Mutating a nanobody against a Streptomyces Scr1 family regulator

The target was an Scr1 family TA system antitoxin-like transcriptional regulator from Streptomyces, possibly a single domain of it.

Target sequence: MPGIWIYASTLVPGPLQVPRYRMAVRAYPFAGESGHFEADLPRDIPAAFVLEESVLHHQVGDPDIMTAQISHLIGLLSVDSDISIAVIPLQSARSVGQLPREPFAIINGHKVLLPVASLPLEISHRDQVSRYSSAFFWLHQAALTGAAARRHLESLAGLQPALHTDRKT

Starting nanobody, numbered sequentially along the chain: QVQLQESGGGLVQAGGSLRLSCAASGNIFRLGMIGWYRQAPGKEREFVAAILGDGTLNYADSVKGRFTISRDNAKNTVYLQMNSLKPEDTAVYYCASRFKDYWGQGTQVTVSS

The predicted pose of the binder on its target:
């Protein structure tokens, strides 16, 4: 059964964004040209996300926003839901079919959306949809899933600047 | 709680055929990208075949032309038809949904020479 498959290599995709991250992205000039999938997910449709780790290293807004954004992803990985999140580590050994590429979404197994410039391109030709489906499959094969993805995100959250206040001596 | 369950393994002579079945829970089946993996003794688990959400079929080079993956949406079941079996195909075969990192318990396939 088809669902929605999203590969993100630039910014956190819209459905996964916390409000502060979303507002920070929209404040940039030419935000629609940032090459990320912005549309909300329909309810009752399962979704799978493959995120390049680099997406989480690009500071959108300030470090507090990035901490909140990563914490949200960890939270999503900690519950059983119709959303799957996989993360490709920066240092993953990759075959040729797993090299980083343009962001894309595959909708219900029959349409590809490319988030470009001012308007997303839509591709419905069966051969092209099949190529993107295979690309998503091989990219996902390079990714951490489940508990491994959650632990990886927790490690990344530990690299954010500390927000605690030191106690007096 | 069993999310994926394999059946259909067994002992077969080289050149023979087997059909494996993978029964999936409804929410796992709807996510798509259910595939077959195998692990021979002393080797790492390797990809065999997957059926993608759009119906695209992916196969490992070692099984192309001999194995066929299919699905029955009404039964939430994915099948692996294995023909022209070789001793090198001997392994425990796992059904998996990589989206949730769910794996079945595995079914043994043994191909005697």
């Amino acid at each position: 059964m088809p669902g929605i498959w999203i590969y993100a290599s630039t910014l956190v995709p819209g459905p996964l964004q916390v409000p502060r991250y979303r507002m920070a992205v929209r404040a940039y000039p030419f935000a629609g040209e940032s090459g990320h999938f912005e549309a909300d997910l329909p309810r009752d449709i399962p979704a799978a996300f493959v995120l390049e780790e680099s997406v989480l290293h690009h500071q959108v807004g300030d470090p507090d926003i990035m901490t909140a954004q990563i914490s949200h992803l960890i939270g999503l990985l900690s519950v059983d839901s119709d959303i799957s999140i996989a993360v490709i580590p920066l240092q993953s050994a990759r075959s040729v079919g797993q090299l980083p590429r343009e962001p894309f979404a595959i909708i219900n197994g029959h349409k590809v959306l490319l988030p470009v410039a001012s308007l997303p391109l839509e591709i419905s030709h069966r051969d092209q949809v099949s190529r993107y489906s295979s690309a998503f499959f091989w990219l996902h094969q390079a990714a951490l899933t489940g508990a491994a993805a959650r632990r990886h995100l927790e490690s990344l959250a530990g690299l954010q600047p500390a927000l605690h206040t030191d106690r007096k001596t | 709680q069993v999310q994926l369950q394999e059946s259909g393994g067994g002992l077969v002579q080289a050149g023979g055929s087997l059909r494996l079945s993978c029964a999936a829970s409804g929410n796992i089946f709807r996510l798509g990208m259910i595939g077959w993996y195998r692990q021979a003794p002393g080797k790492e688990r390797e990809f065999v075949a997957a059926i993608l959400g759009d119906g695209t079929l992916n196969y490992a080079d070692s099984v192309k032309g001999r194995f066929t993956i299919s699905r029955d949406n009404a039964k939430n079941t994915v099948y692996l038809q294995m023909n022209s079996l070789k001793p090198e195909d001997t392994a425990v075969y796992y059904c998996a949904s990589r989206f949730k990192d769910y794996w079945g318990q595995g079914t043994q396939v043994t191909v005697s020479s």

Every structure and binding outcome here was computed, and none was measured.

The first mutant was Asp54→Gly in the nanobody's CDR2, where the aspartate had rested on target Gly109 and hydrogen-bonded to Ser133. Predicted binding was essentially unchanged, so the starting design remained the running best. Glycine only grazed target Gly109 and His110, but new CDR1 contacts may have compensated.

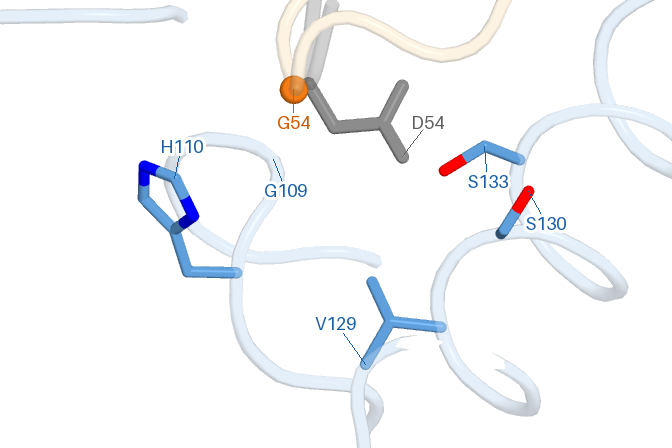
Asp54→Gly near target Gly109 and Ser133, with the old side chain in gray, the new in orange and target residues in blue. Throughout, dashed lines are the polar contacts of just the one model drawn; a bond that most other predictions lack is treated as absent in the text.

Next came Leu31→Phe in CDR1, Leu52→Tyr in CDR2 and Arg98→Phe in CDR3. Leu31 had touched target Pro46, Leu52 had lain against the helix residues Ser133 and Phe137, and Arg98 had hydrogen-bonded to Gln141. The set was predicted to be damaging. Phe31 added target Asp82, Tyr52 traded Phe137 for Trp5, and Phe98 met Phe137 but lost the hydrogen bond. Any of the three aromatics could have been responsible.

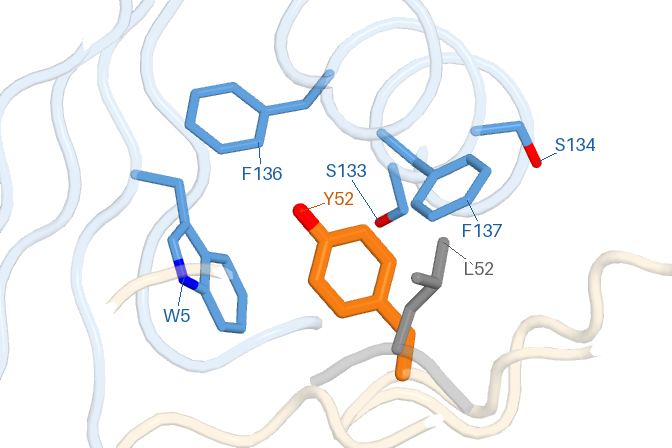
Leu52→Tyr with target Trp5, Ser133 and Phe137.

Leu52→Val shortened the side chain lying on target Ser133 and Phe137. It was predicted to be tolerated, without displacing the running best. Valine touched target Trp5 and Phe137, so a smaller hydrophobe apparently sufficed between these aromatics.

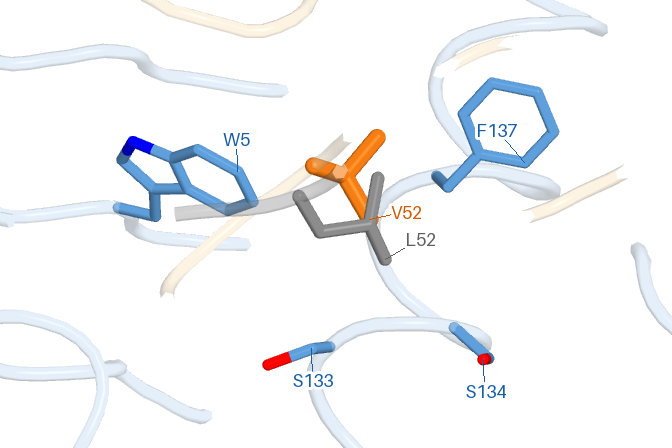
Leu52→Val with target Trp5 and Phe137.

Asn27→Arg and Gly32→Ala in CDR1 were combined with Asp101→Phe in CDR3. The first two positions had no steady contact, and Asp101 only brushed target Thr145. Predicted binding was greatly reduced, and the nanobody could not be placed reliably. The old contacts do not explain this, though altered loop shapes might.

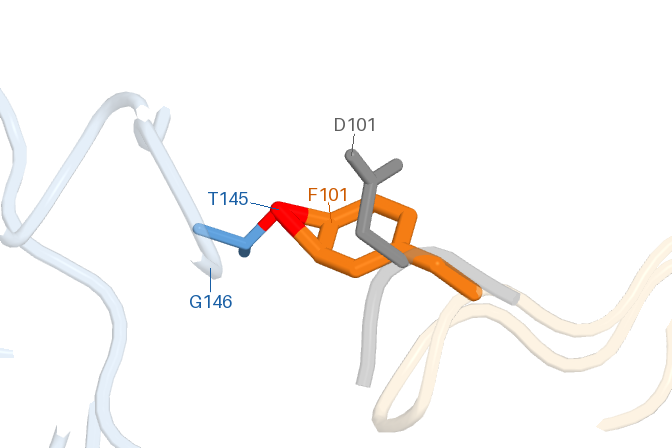
Asp101→Phe near target Thr145 and Gly146.

Asp54→Glu lengthened the acid that met target Gly109 and Ser133. This left predicted binding about where it was. Glutamate kept both contacts, and its extra reach seemed to add nothing.

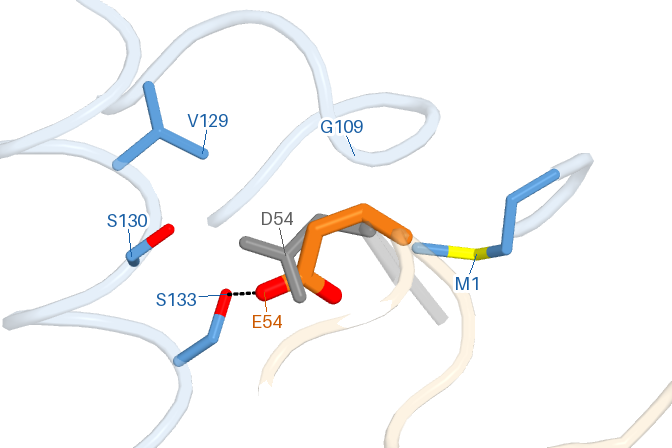
Asp54→Glu with target Gly109 and Ser133.

Asp54→Asn put an amide in place of that same acid, against target Gly109 and Ser133. Predicted binding was improved, and this mutant became the running best. Asparagine kept both contacts and added a hydrogen bond to the Gly109 backbone, while the nanobody's Thr56 settled against Ser133. An amide can donate to a backbone carbonyl, which a carboxylate cannot, and that probably explains the gain.

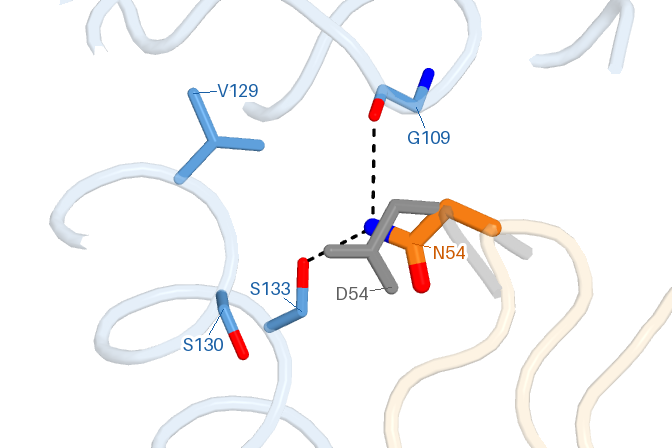
Asp54→Asn with target Gly109 and Ser133.

Asn54→Tyr then replaced the amide bridging target Gly109 and Ser133. It was predicted to diminish binding sharply. Tyrosine bonded to the backbone of target Asn108 instead, losing both earlier hydrogen bonds. Since glycine had been tolerated here, the ring's bulk was the likelier problem.

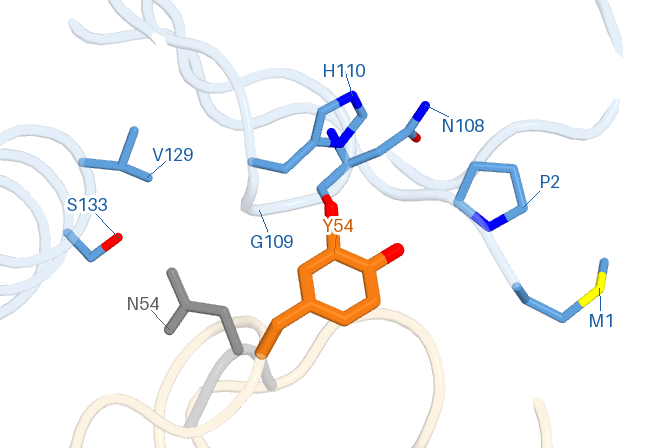
Asn54→Tyr with target Asn108, Gly109 and Ser133.

Another mutant carried Ala50→Val and Leu57→Phe in CDR2, plus Arg98→His. Ala50 had sat on target Phe137, Leu57 had skimmed Ser134, and Arg98 now lay loosely by His140, Gln141, Ala143 and Thr145. Predicted binding was reduced. Val50 still met Phe137, Phe57 made no lasting contact and His98 stayed peripheral, so the contacts revealed no clear cause.

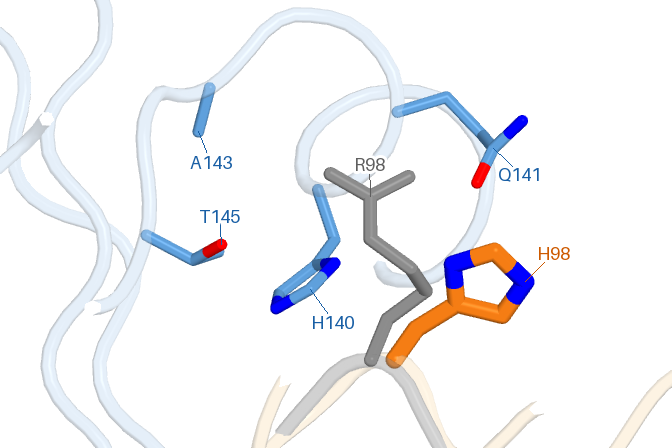
Arg98→His near target His140, Gln141 and Thr145.

Asn58→Leu changed a CDR2 residue that hydrogen-bonded to target Ser134 and Trp138 and leaned on Phe137. The mutation was predicted to be advantageous and joined Asn54 in the running best. Leucine packed against all three residues. Covering this aromatic face of the helix was apparently worth more than the hydrogen bonds.

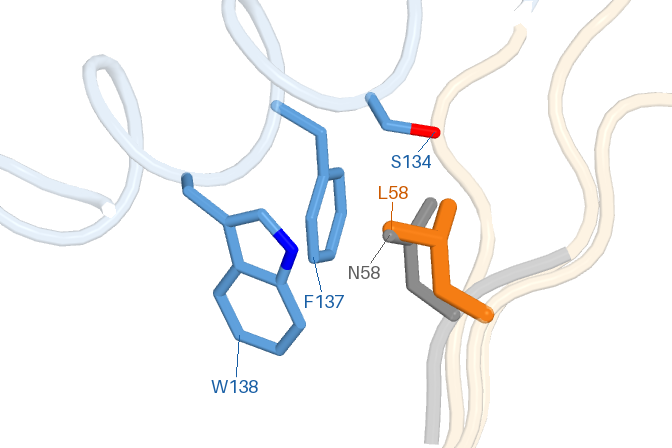
Asn58→Leu with target Ser134, Phe137 and Trp138.

Gly53→Leu and Thr56→Ser in CDR2 came with Phe99→Thr in CDR3. Gly53 had been just within reach of target Met1, Thr56 had bonded to Ser130, and Phe99 had covered Ala47, Ala48 and Ser84 while its backbone bonded to Ser84. Together they were predicted to be tolerated, and the running best stood. Ser56 and Thr99 kept the hydrogen bonds, but the ring's packing vanished and Asn54 swapped its bonds for one to target Ser130. Leu53 may have offset the losses by packing against target Met1, Gly3, Trp5 and Gly109.

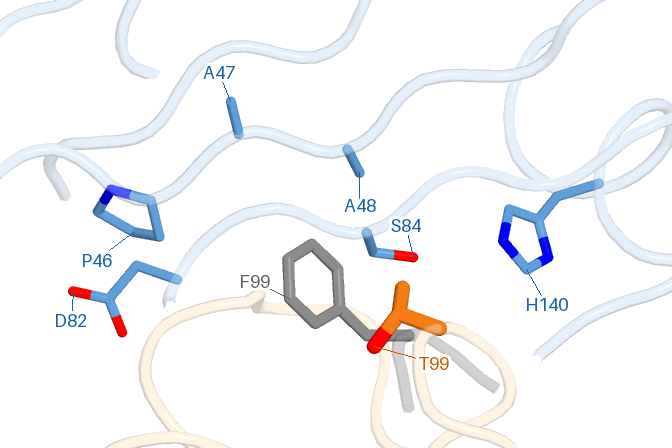
Phe99→Thr with target Ala47, Ala48 and Ser84.

Arg98→Gln altered the residue hovering by target His140, Gln141, Ala143 and Thr145. This was predicted to diminish binding. Glutamine hydrogen-bonded to His140 and Gln141 and touched Phe137, yet the nanobody's Tyr37, Asn54 and Leu58 each lost a contact. The local gain may have pulled the rest of the interface out of position.

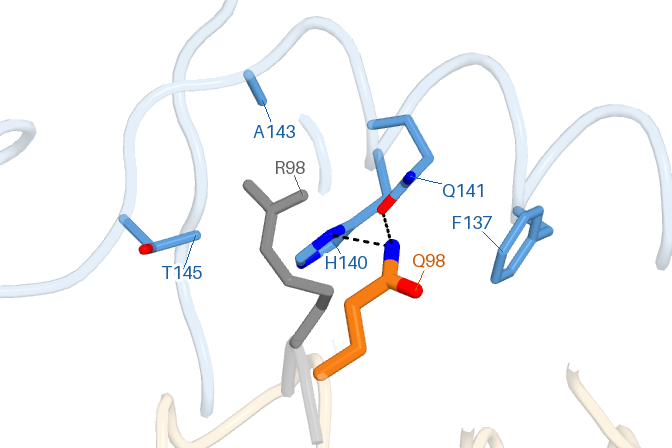
Arg98→Gln with target Phe137, His140 and Gln141.

Leu52→Val, Leu58→Gly and Arg98→Gly shrank three side chains at once. Leu52 had contacted target Trp5, Ser133 and Phe137, Leu58 had covered Ser134, Phe137 and Trp138, and Arg98 had been loosely near His140. The combination was predicted to be very damaging, and no dependable complex emerged. Val52 had been tolerated earlier, which made the glycines the likelier cause.

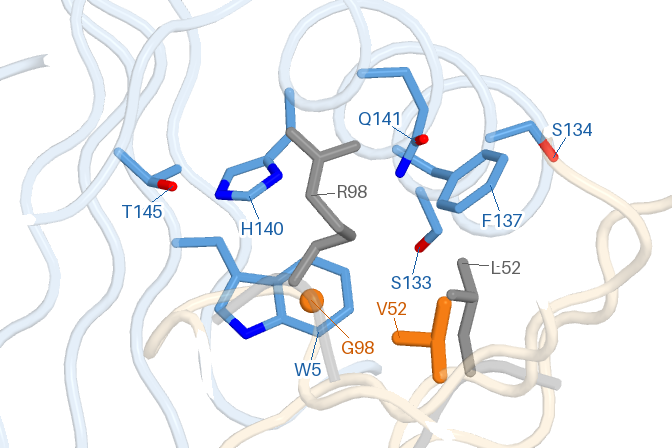
Leu52→Val and Arg98→Gly with target Trp5, Phe137 and His140.

Phe99→Trp enlarged the ring on target Ala47, Ala48 and Ser84. Predicted binding was effectively unchanged, and the mutation was not kept. Tryptophan retained Ala48, Ser84 and the backbone hydrogen bond, so the larger ring alone seemed to offer little.

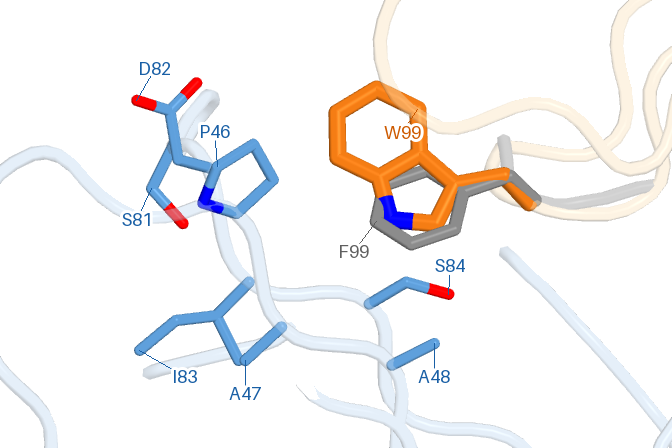
Phe99→Trp with target Ala48 and Ser84.

Asn54→Tyr, Leu58→Asp and Phe99→Met replaced the residues on target Gly109 and Ser133, on Phe137 and Trp138, and on Ala48 and Ser84, respectively. Predicted binding was severely reduced, with the nanobody's position left uncertain. Tyr54 had already fared badly alone, and a charge against the aromatic patch may have added to the harm.

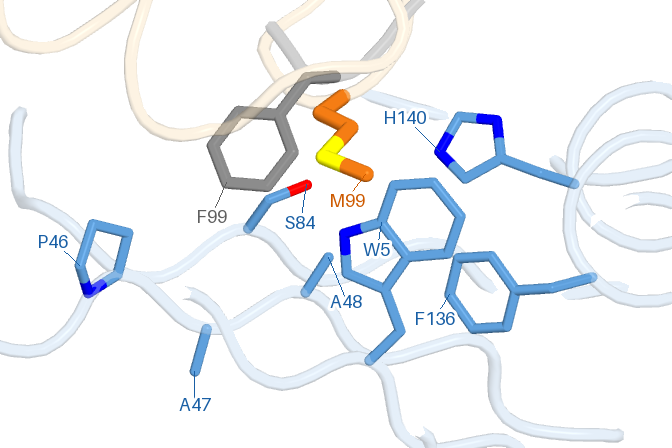
Phe99→Met with target Trp5, Ala48 and Ser84.

Leu52→Asn, Asn54→Thr and Phe99→Tyr were tried together. Leu52 had lain among target Trp5, Ser133 and Phe137, Asn54 had bridged Gly109 and Ser133, and Phe99 had rested on Ala47, Ala48 and Ser84. They were predicted to diminish binding greatly. Asn52 bonded to Ser133 but abandoned the aromatics, and Thr54 lost the Gly109 backbone bond. Those losses probably outweighed Tyr99's new contacts with target Trp5, Phe136 and His140.

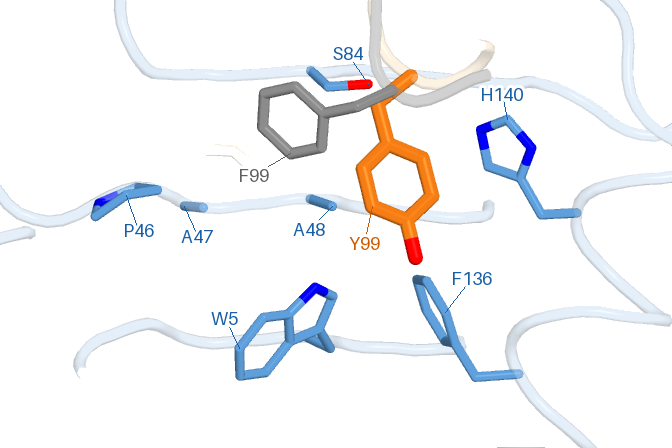
Phe99→Tyr with target Trp5, Ala48, Phe136 and His140.

Leu58→Tyr put a ring where leucine covered target Ser134, Phe137 and Trp138. The prediction was that it would be strongly damaging. Tyrosine kept those contacts and hydrogen-bonded to Ser134, but Asn54 came away from target Gly109 and the framework's Tyr37 lost its packing on Gln141. The larger side chain may have shifted the nanobody along the helix.

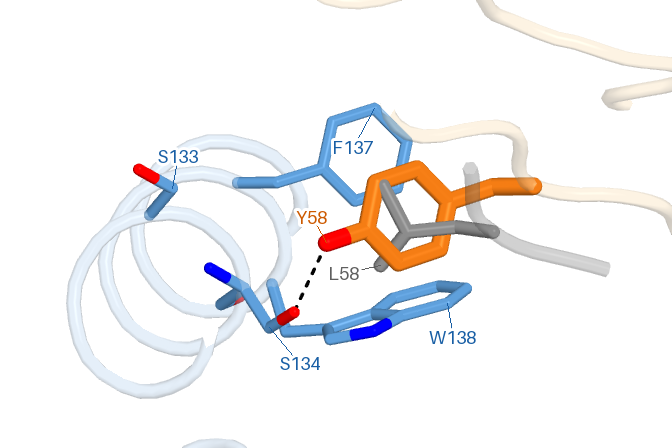
Leu58→Tyr with target Ser134, Phe137 and Trp138.

Met33→Glu in CDR1 was combined with Phe99→Trp and Lys100→Arg in CDR3. Met33 had packed against target Trp5, Phe136 and His140, Phe99 against Ala47, Ala48 and Ser84, and Lys100 had bonded to the backbone of Ser81 and Ile83. This mutant was predicted to boost binding greatly and became the running best. Glu33 only grazed target Phe137, while Trp99 took over methionine's three partners and Arg100 formed salt bridges with target Asp80 and Asp82. Trp99 alone had made no difference, so it may have needed the room methionine vacated, with the salt bridges possibly helping too. No single mutation could be credited.

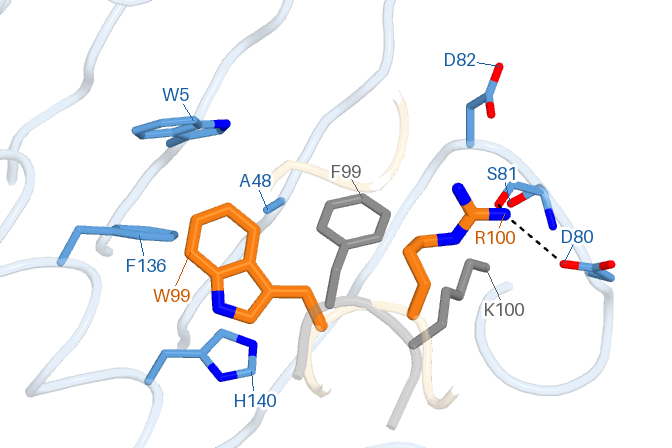
Phe99→Trp and Lys100→Arg with target Trp5, Asp80, Asp82, Phe136 and His140.

Thr56→Ser removed a methyl group from the residue lying on target Ser133. Predicted binding was about the same, so threonine stayed. Serine only brushed target Ser130 and Ser133, suggesting that the packing there mattered little.

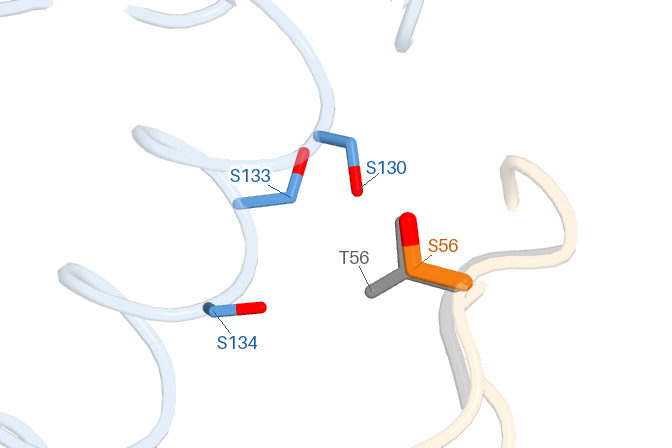
Thr56→Ser with target Ser130 and Ser133.

The best design overall carried Met33→Glu, Asp54→Asn, Asn58→Leu, Phe99→Trp and Lys100→Arg. Its modelled interface was confident, and its predicted binding was much improved over the start.

Final sequence: QVQLQESGGGLVQAGGSLRLSCAASGNIFRLGEIGWYRQAPGKEREFVAAILGNGTLLYADSVKGRFTISRDNAKNTVYLQMNSLKPEDTAVYYCASRWRDYWGQGTQVTVSS

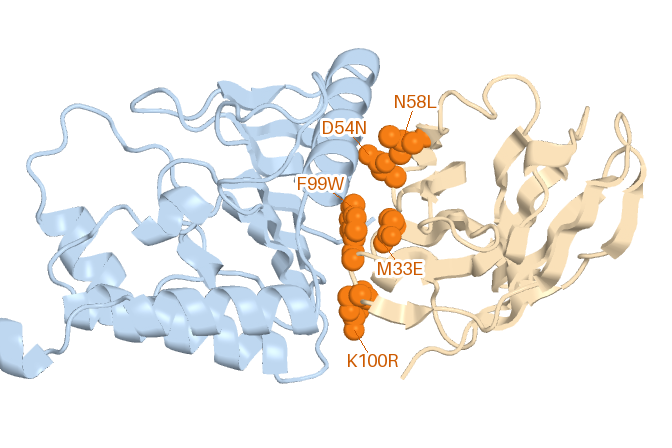
The whole final complex, with the target in pale blue, the nanobody in pale orange and the side chains that differ from the start as orange spheres.

The predictions favored a binder that covers the target's aromatic helix face, Phe137 and Trp138, using the nanobody's Phe47 and Ala50 with medium aliphatic side chains at 52 and 58. Leucine suited both positions, and valine was tolerated at 52. At 54 they favored a compact amide bridging the target's Gly109 backbone and Ser133, while 56 accepted threonine or serine.

In CDR3, they favored a backbone hydrogen bond from 99 to target Ser84, with tryptophan there reaching Trp5, Phe136 and His140. That ring paid off only alongside Glu33 and Arg100, the latter facing the target's acidic Asp80 and Asp82, which the nanobody's Arg30 also approached through Asp82. Arg98 and Tyr37 held the region around target His140 and Gln141, and every mutant lacking Arg98 fared worse.

The predictions argued against tyrosine at 54 or 58 and glutamine at 98, each of which made new hydrogen bonds while contacts elsewhere were lost. Less certainly, since these came only in combinations, they disfavored asparagine or tyrosine at 52 and glycine or aspartate at 58.